Scientist: The target is a DUF1801 domain-containing protein from Bacillales: MNQQVTDYIQNITNESQVEVCKRIRQLIHENIPNVEEQVKYKQAFYSILGKQVCVYFPAKDWINVTLFQAANLEAPAGFFEKSDHADRKTIKIRNGKEFDFDVLAGLFKKLGEAQ

The starting nanobody, numbered sequentially along its chain, is: QVQLVESGGGMVQPGGSLRLSCAASGFTVRGYWMHWVRRAPGKGPEWVSTIYDEGGDTSYADSVEGRFTISRDNAKNTLYLQMNSLKPEDTALYYCAKEIFSDTLDEGDYWGQGTQVTVSS

Folding the sequences together gives this model.
Amino acid sequence: MNQQVTDYIQNITNESQVEVCKRIRQLIHENIPNVEEQVKYKQAFYSILGKQVCVYFPAKDWINVTLFQAANLEAPAGFFEKSDHADRKTIKIRNGKEFDFDVLAGLFKKLGEAQ
Amino acid sequence: QVQLVESGGGMVQPGGSLRLSCAASGFTVRGYWMHWVRRAPGKGPEWVSTIYDEGGDTSYADSVEGRFTISRDNAKNTLYLQMNSLKPEDTALYYCAKEIFSDTLDEGDYWGQGTQVTVSS
């Protein structure tokens, strides 16, 4: 557990976003073995053997989660944001809206298995 | 086909200002996270600033926050970095980057040639 990431999450001013980021962090560690976490570019940054696998950060009205090496990941319609980059998938967890964390956990598990 | 061309660097005295530009082709800057990164002599790359694709969110390295402003003009497909209160420590080759979250710098297909900023008295 990296104290830098702990402090990053605790310093988020919107309390509901703090709780969402804690949940995302928990799901990453539960589903991606041997992941390394740090704060990079003012984002929570996750890698395996120096290769990035995902990041998340609080925007004003959502938490942004971006998955890398993600060309083969699939999710229900509307779960991913539109993107021109085939190898990355972006998810926006909007404040006050329901979100399916089980789908996200499954995506993290598949990222971990691809390593 | 992706090209990024940085310009606007030069020599300035400490306390001076410069505005860097990054002209993009082969993609639209609107749809991507865009970044400024710098490389000082003898040092590895240092992230400077990011502008996000919607909402106007920006972030800055602590060393430049309050002095530098990232922006973009989607109609011109161009990214900017306004640099004020320049210090000798800001001397570097400045690059713009598309989607910097790659874990290797050797795969810099999304980097331009850079523009040199030199701050000296």

Every structure and every effect on binding here is a computer prediction, not a measurement.

The first mutant makes two changes in the binder's CDR3, E99→S and F101→D. E99 hydrogen-bonds to target H85 and forms a salt bridge with target R88, while F101 rests against target F68. How does it fare?

Colleague: It ranks lower, and the starting design remains the running best. The mutant cannot be placed reliably on the target. Losing the salt bridge or putting a charge beside target F68 could each hurt, but the two effects cannot be separated.

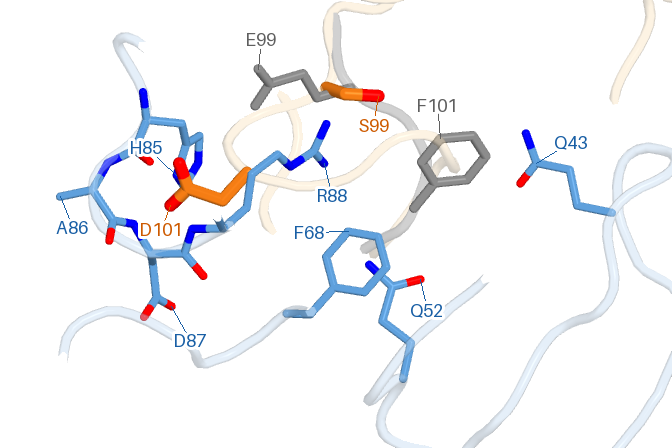
E99→S and F101→D, laid onto the earlier pose near target F68, H85 and R88, with old side chains gray, new ones orange and target residues blue. In every panel, a dashed line is a polar contact in that particular model; the discussion ignores those that don't recur across predictions.

Scientist: What about F101→T with T104→D? F101 has that contact with target F68, and T104 has no consistent partner.

Colleague: This ranks higher, and both changes enter the running best. T101 only grazes target Q52, and D104 finds no partner either, so the contacts don't explain the gain. An aromatic ring at binder position 101 is evidently dispensable.

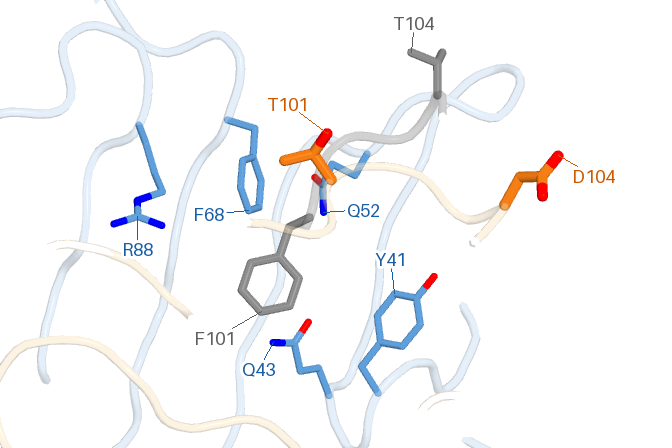
F101→T and T104→D, with target Y41, Q52 and F68.

Scientist: In CDR1, W33 now lies against target V55, F57, T66 and R88. What does W33→F do?

Colleague: It ranks far lower and is dropped. F33 still reaches target V55 and R88 but loses F57 and T66. A single ring probably covers too little of these target strands.

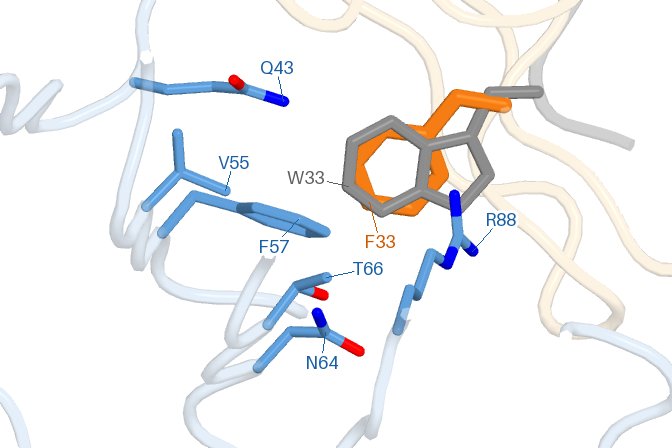
W33→F, with target V55, F57, T66 and R88.

Scientist: S59 in CDR2 just brushes target Y41 and K42. And S59→G?

Colleague: That ranks far lower than the running best, with no dependable bound arrangement. Such light contacts hardly account for it. Glycine may make the backbone too flexible beside binder Y60, which hydrogen-bonds to target K42 in the starting design.

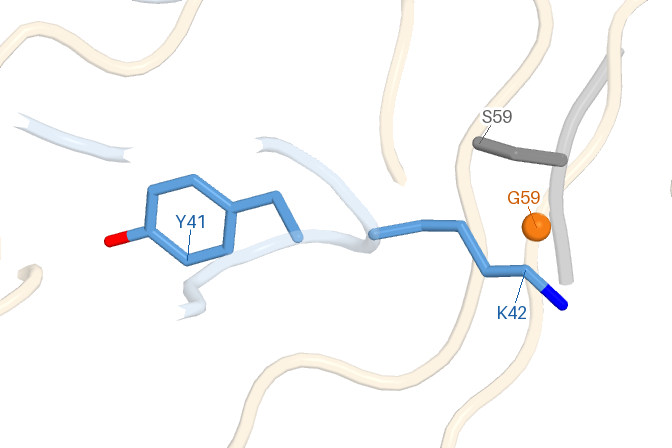
S59→G, with target Y41 and K42.

Scientist: How does W33→Y do on the tryptophan's patch of target V55, F57, T66 and R88?

Colleague: It ranks far lower, and its position on the target is uncertain. Tyrosine is aromatic, but it lacks the breadth of the indole and may push a hydroxyl into a largely nonpolar spot. W33 stays.

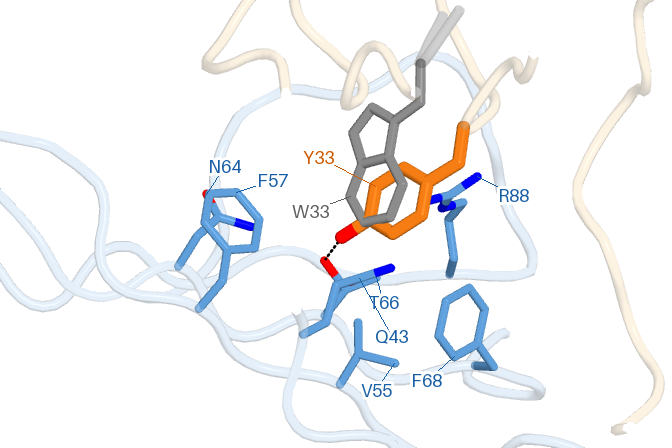
W33→Y, with target V55, F57, T66 and R88.

Scientist: Suppose W33→T comes with D104→W. W33 covers that same patch, while D104 makes no lasting contact.

Colleague: The pair ranks far lower, with no trustworthy placement. Threonine probably leaves most of the indole's space empty, and a tryptophan in CDR3 does not make up for it, though its own effect is unknown.

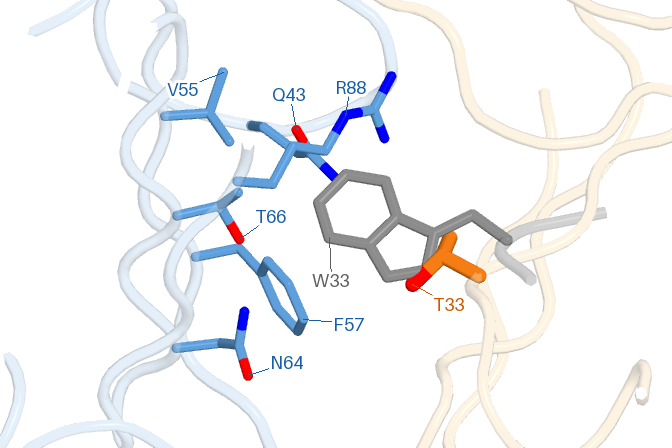
W33→T, with target V55, F57, T66 and R88.

Scientist: Another mutant combines W33→F, on that patch, with G55→D in CDR2, where the glycine has no regular partner. What happens?

Colleague: It ranks lower, so neither change is kept. F33 touches target V55 and T66, and D55 forms a salt bridge with target K92. The drop is smaller than with W33→F alone, which suggests the new charge pair recovers part of the loss.

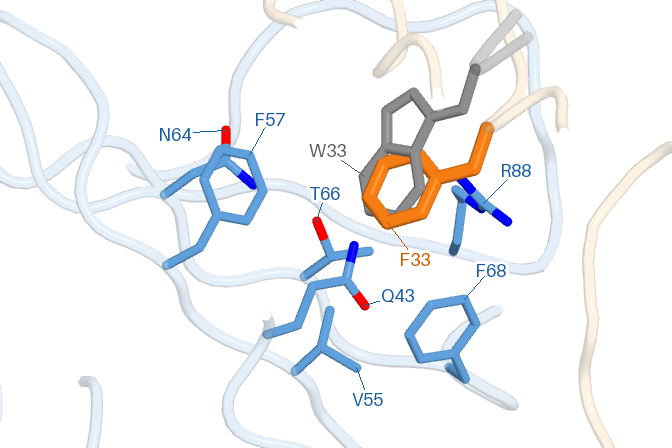
W33→F, with target V55, F57 and T66.

Scientist: D103 in CDR3 makes a backbone hydrogen bond to target K40 and leans on target K40 and F45. What comes of D103→T?

Colleague: It ranks about the same, and the running best keeps D103. T103 retains the hydrogen bond and the contact with target F45, though not the packing against K40. A backbone bond needs no carboxylate, which may explain the tolerance.

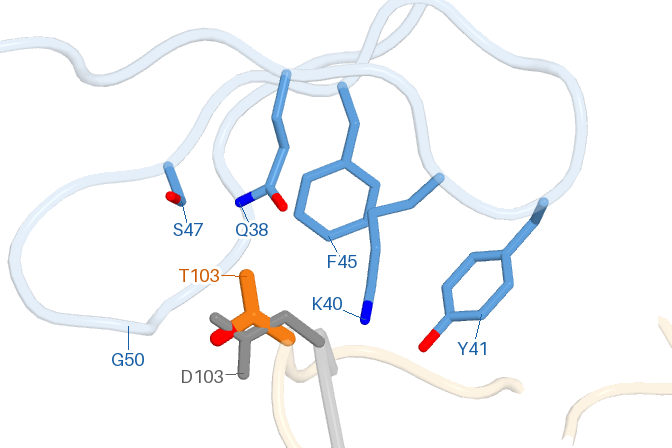
D103→T, with target K40 and F45.

Scientist: Y32 in CDR1 sits against target H85. Where does Y32→R land?

Colleague: Lower than the running best. R32 merely skims target D84. Elsewhere, binder D53 gains a salt bridge with target K92 and binder E99 packs against target R88, but these apparently don't replace a flat ring against the histidine.

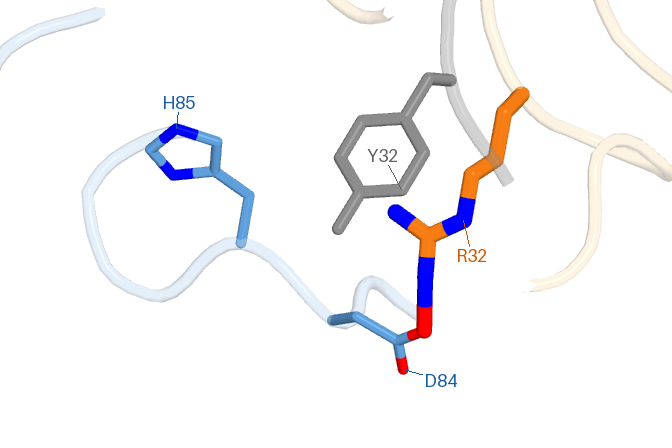
Y32→R, with target D84 and H85.

Scientist: Take W33→F with T101→F. W33 spans target V55, F57, T66 and R88, and T101 lightly meets target Q52.

Colleague: This mutant ranks far lower, and no convincing complex emerges. W33→F alone already causes a large drop, and restoring the original phenylalanine at binder position 101 does not rescue it.

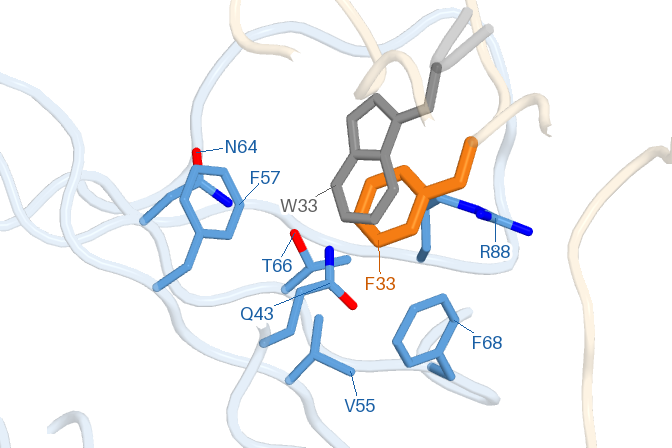
W33→F, with target V55, F57, T66, F68 and R88.

Scientist: In CDR2, D57 touches target A59. What is the effect of D57→E?

Colleague: It ranks higher and becomes the running best. E57 lies against target W62. Since the charge is unchanged, the likely benefit is reach: one more methylene lets the side chain meet the tryptophan's broad ring.

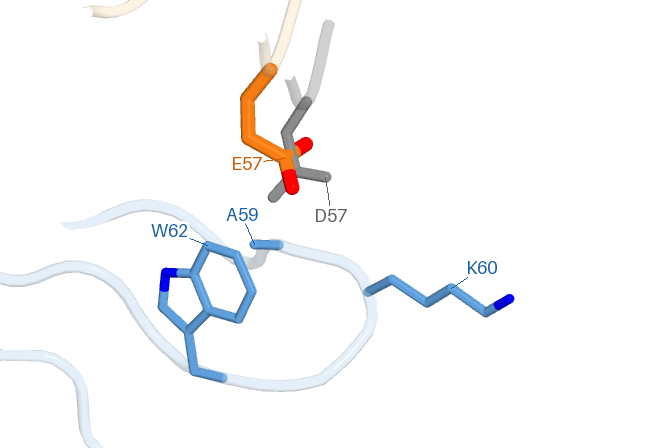
D57→E, with target A59, K60 and W62.

Scientist: With E57 in place, W33 contacts target V55, T66, F68 and R88. How does W33→F do here?

Colleague: It ranks far lower. F33 holds only target T66 and R88. Binder Y52 gains a hydrogen bond to the backbone of target Y41 and packs against target Q43, while binder S102 loses its bond to that Y41. The smaller ring seems to unsettle contacts beyond its own.

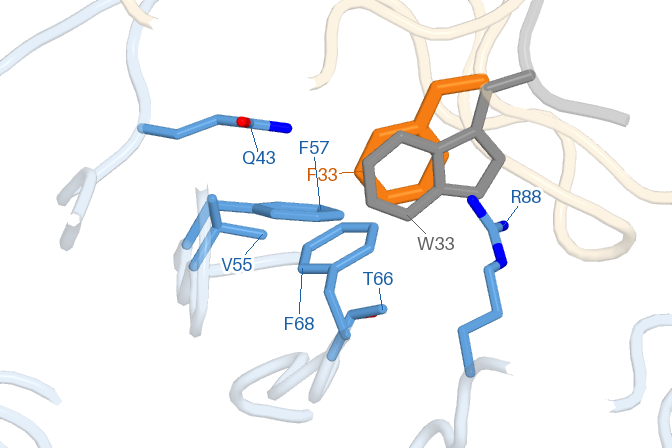
W33→F, with target V55, T66, F68 and R88.

Scientist: What of S102→E with D103→E? S102 makes a backbone hydrogen bond to target Y41. D103 makes one to target K40 and touches target F45.

Colleague: Together they rank far lower. E102 forms a salt bridge with target K40, but both backbone bonds disappear, E103 has no stable contact, and binder I100 comes off target Y41. One new charge pair is probably a poor trade for the loop's close fit.

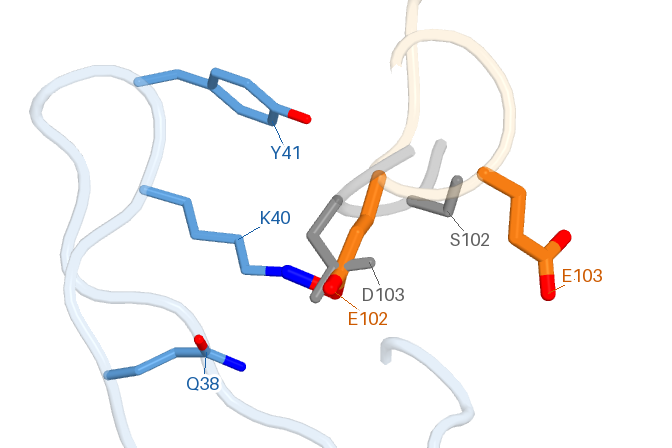
S102→E and D103→E near target Q38, K40 and Y41, with the old binder laid onto the new pose.

Scientist: Y52 in CDR2 hydrogen-bonds to target Q43 and rests on target F57. And Y52→I?

Colleague: It ranks far lower, and the prediction cannot settle on a binding mode. Isoleucine is hydrophobic but has neither a flat ring nor a hydroxyl, so it likely reproduces neither interaction well.

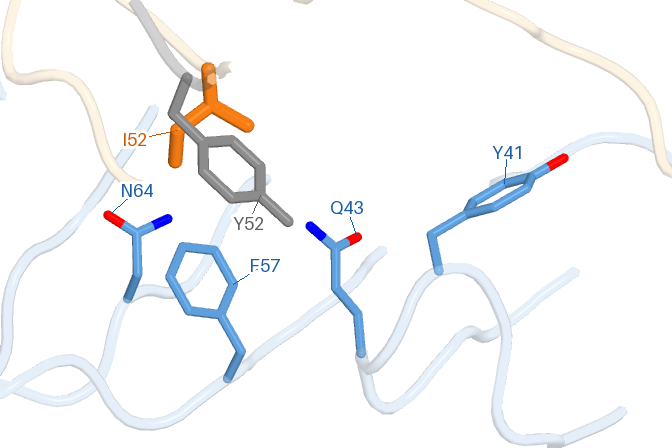
Y52→I, with target Q43 and F57.

Scientist: Consider D103→I with L105→F. D103 engages target K40 and F45, and L105, also in CDR3, nestles against target Y41.

Colleague: The mutant ranks far lower, which the contacts don't explain. I103 keeps the backbone bond and packs against target Q38, K40 and F45. F105 still meets target Y41, and binder E99 gains a hydrogen bond to target H85. More contacts need not mean stronger predicted binding.

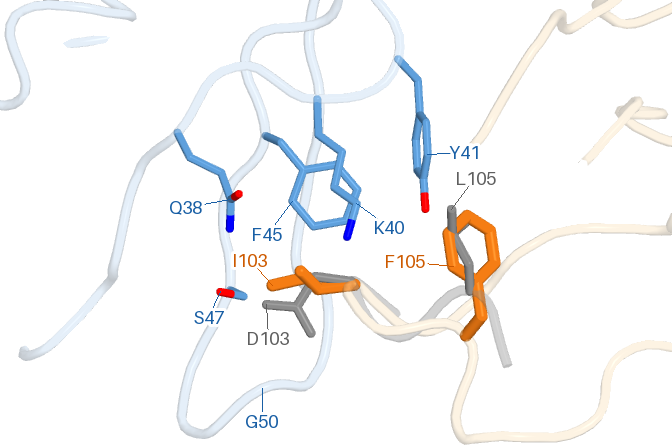
D103→I and L105→F, with target Q38, K40, Y41 and F45.

Scientist: How about W33→V with Y52→H? W33 covers target V55, T66, F68 and R88, and Y52 meets target Q43 and F57.

Colleague: They rank far lower, with no reliable position on the target. Shrinking both aromatics probably removes much of the central packing, though neither change is isolated here.

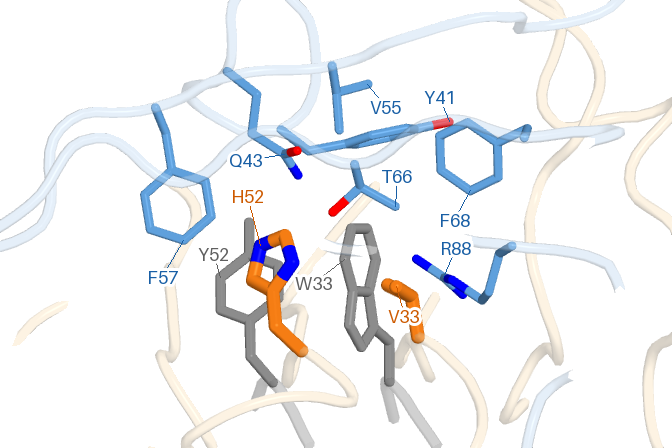
W33→V and Y52→H, with target Q43, V55, F57 and F68.

Scientist: E57 lies on target W62, and S102 has its backbone bond to target Y41. What follows from E57→T with S102→L?

Colleague: A far lower rank. The binder shifts, with T57 against target F57 and L102 against target Y41. Binder W47 loses target K42, and binder L105 loses target Y41. Leucine may crowd the loop, or threonine may be too short to hold CDR2 in place.

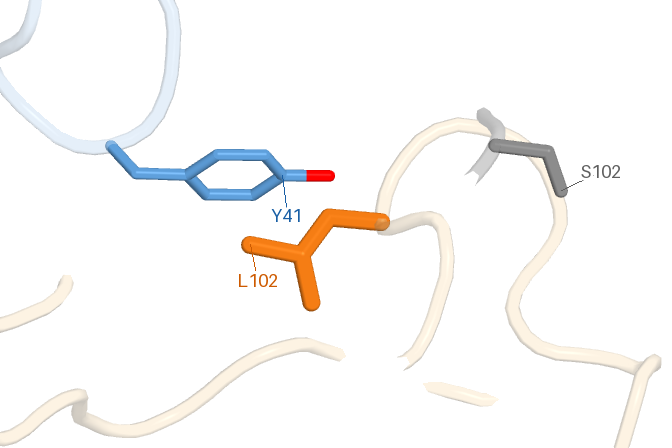
S102→L beside target Y41, with the old binder laid onto the new pose.

Scientist: And L105→F alone, where the leucine touches target Y41?

Colleague: It ranks far lower. F105 stays on target Y41, binder W33 adds target Q43, and binder D103 gains a salt bridge with target K40, but S102 loses its backbone bond to the tyrosine. The bulkier ring may disturb the fit there. This change could also account for the drop when it is paired with D103→I.

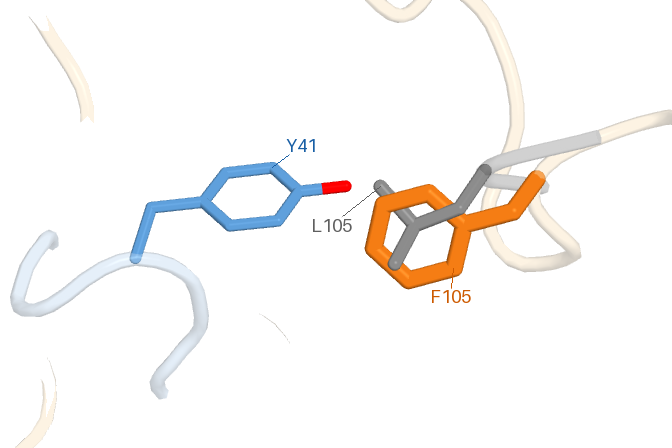
L105→F, with target Y41.

Scientist: D53 in CDR2 forms a salt bridge with target R88. What does D53→E give?

Colleague: It ranks higher and joins the running best. E53 gives up the salt bridge and only grazes target T90, while binder E99 gains a hydrogen bond to target H85. The benefit may be indirect, since the glutamate's own contacts don't explain it.

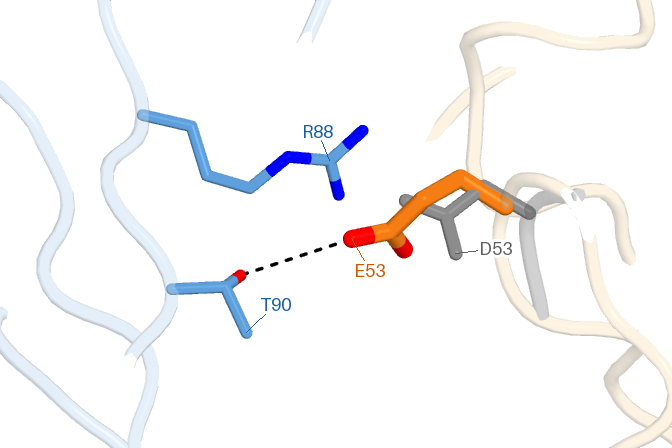
D53→E, with target R88 and T90.

Scientist: Which design is best overall?

Colleague: The one carrying D53→E, D57→E, F101→T and T104→D. It ranks far higher than the start, and its interface is predicted with moderate confidence: QVQLVESGGGMVQPGGSLRLSCAASGFTVRGYWMHWVRRAPGKGPEWVSTIYEEGGETSYADSVEGRFTISRDNAKNTLYLQMNSLKPEDTALYYCAKEITSDDLDEGDYWGQGTQVTVSS

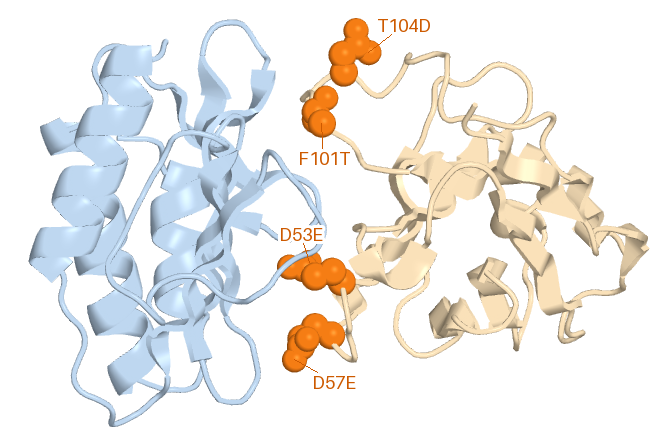
The final complex, with the target pale blue, the binder pale orange and side chains that differ from the start as orange spheres.

Scientist: So what does this target want from a binder?

Colleague: The predictions favor large aromatics against its strands: tryptophan at binder position 33, over target V55, T66, F68 and R88, and tyrosine at 52, meeting target Q43 and F57. Target H85 is held by binder Y32 and E99. In CDR2, glutamate is preferred to aspartate both at 53 and at 57, where it reaches target W62.

They also favor a snug CDR3 around target Y41, with I100, a small serine at 102 and leucine at 105. Threonine suits binder position 101, which ends up in a backbone hydrogen bond with target Q52. Position 103 tolerates threonine in an earlier design, and its aspartate finally meets target Q38, F45 and G50. Framework residues W47, Y60, D62 and E65 surround target K42, although no mutant tests them.

The predictions disfavor smaller residues at binder positions 33 and 52, arginine at 32, glycine at 59 and phenylalanine at 105. Larger residues at 102 also look risky, though they appear only alongside other changes. Here, a new salt bridge is not expected to make up for lost aromatic packing or lost backbone hydrogen bonds.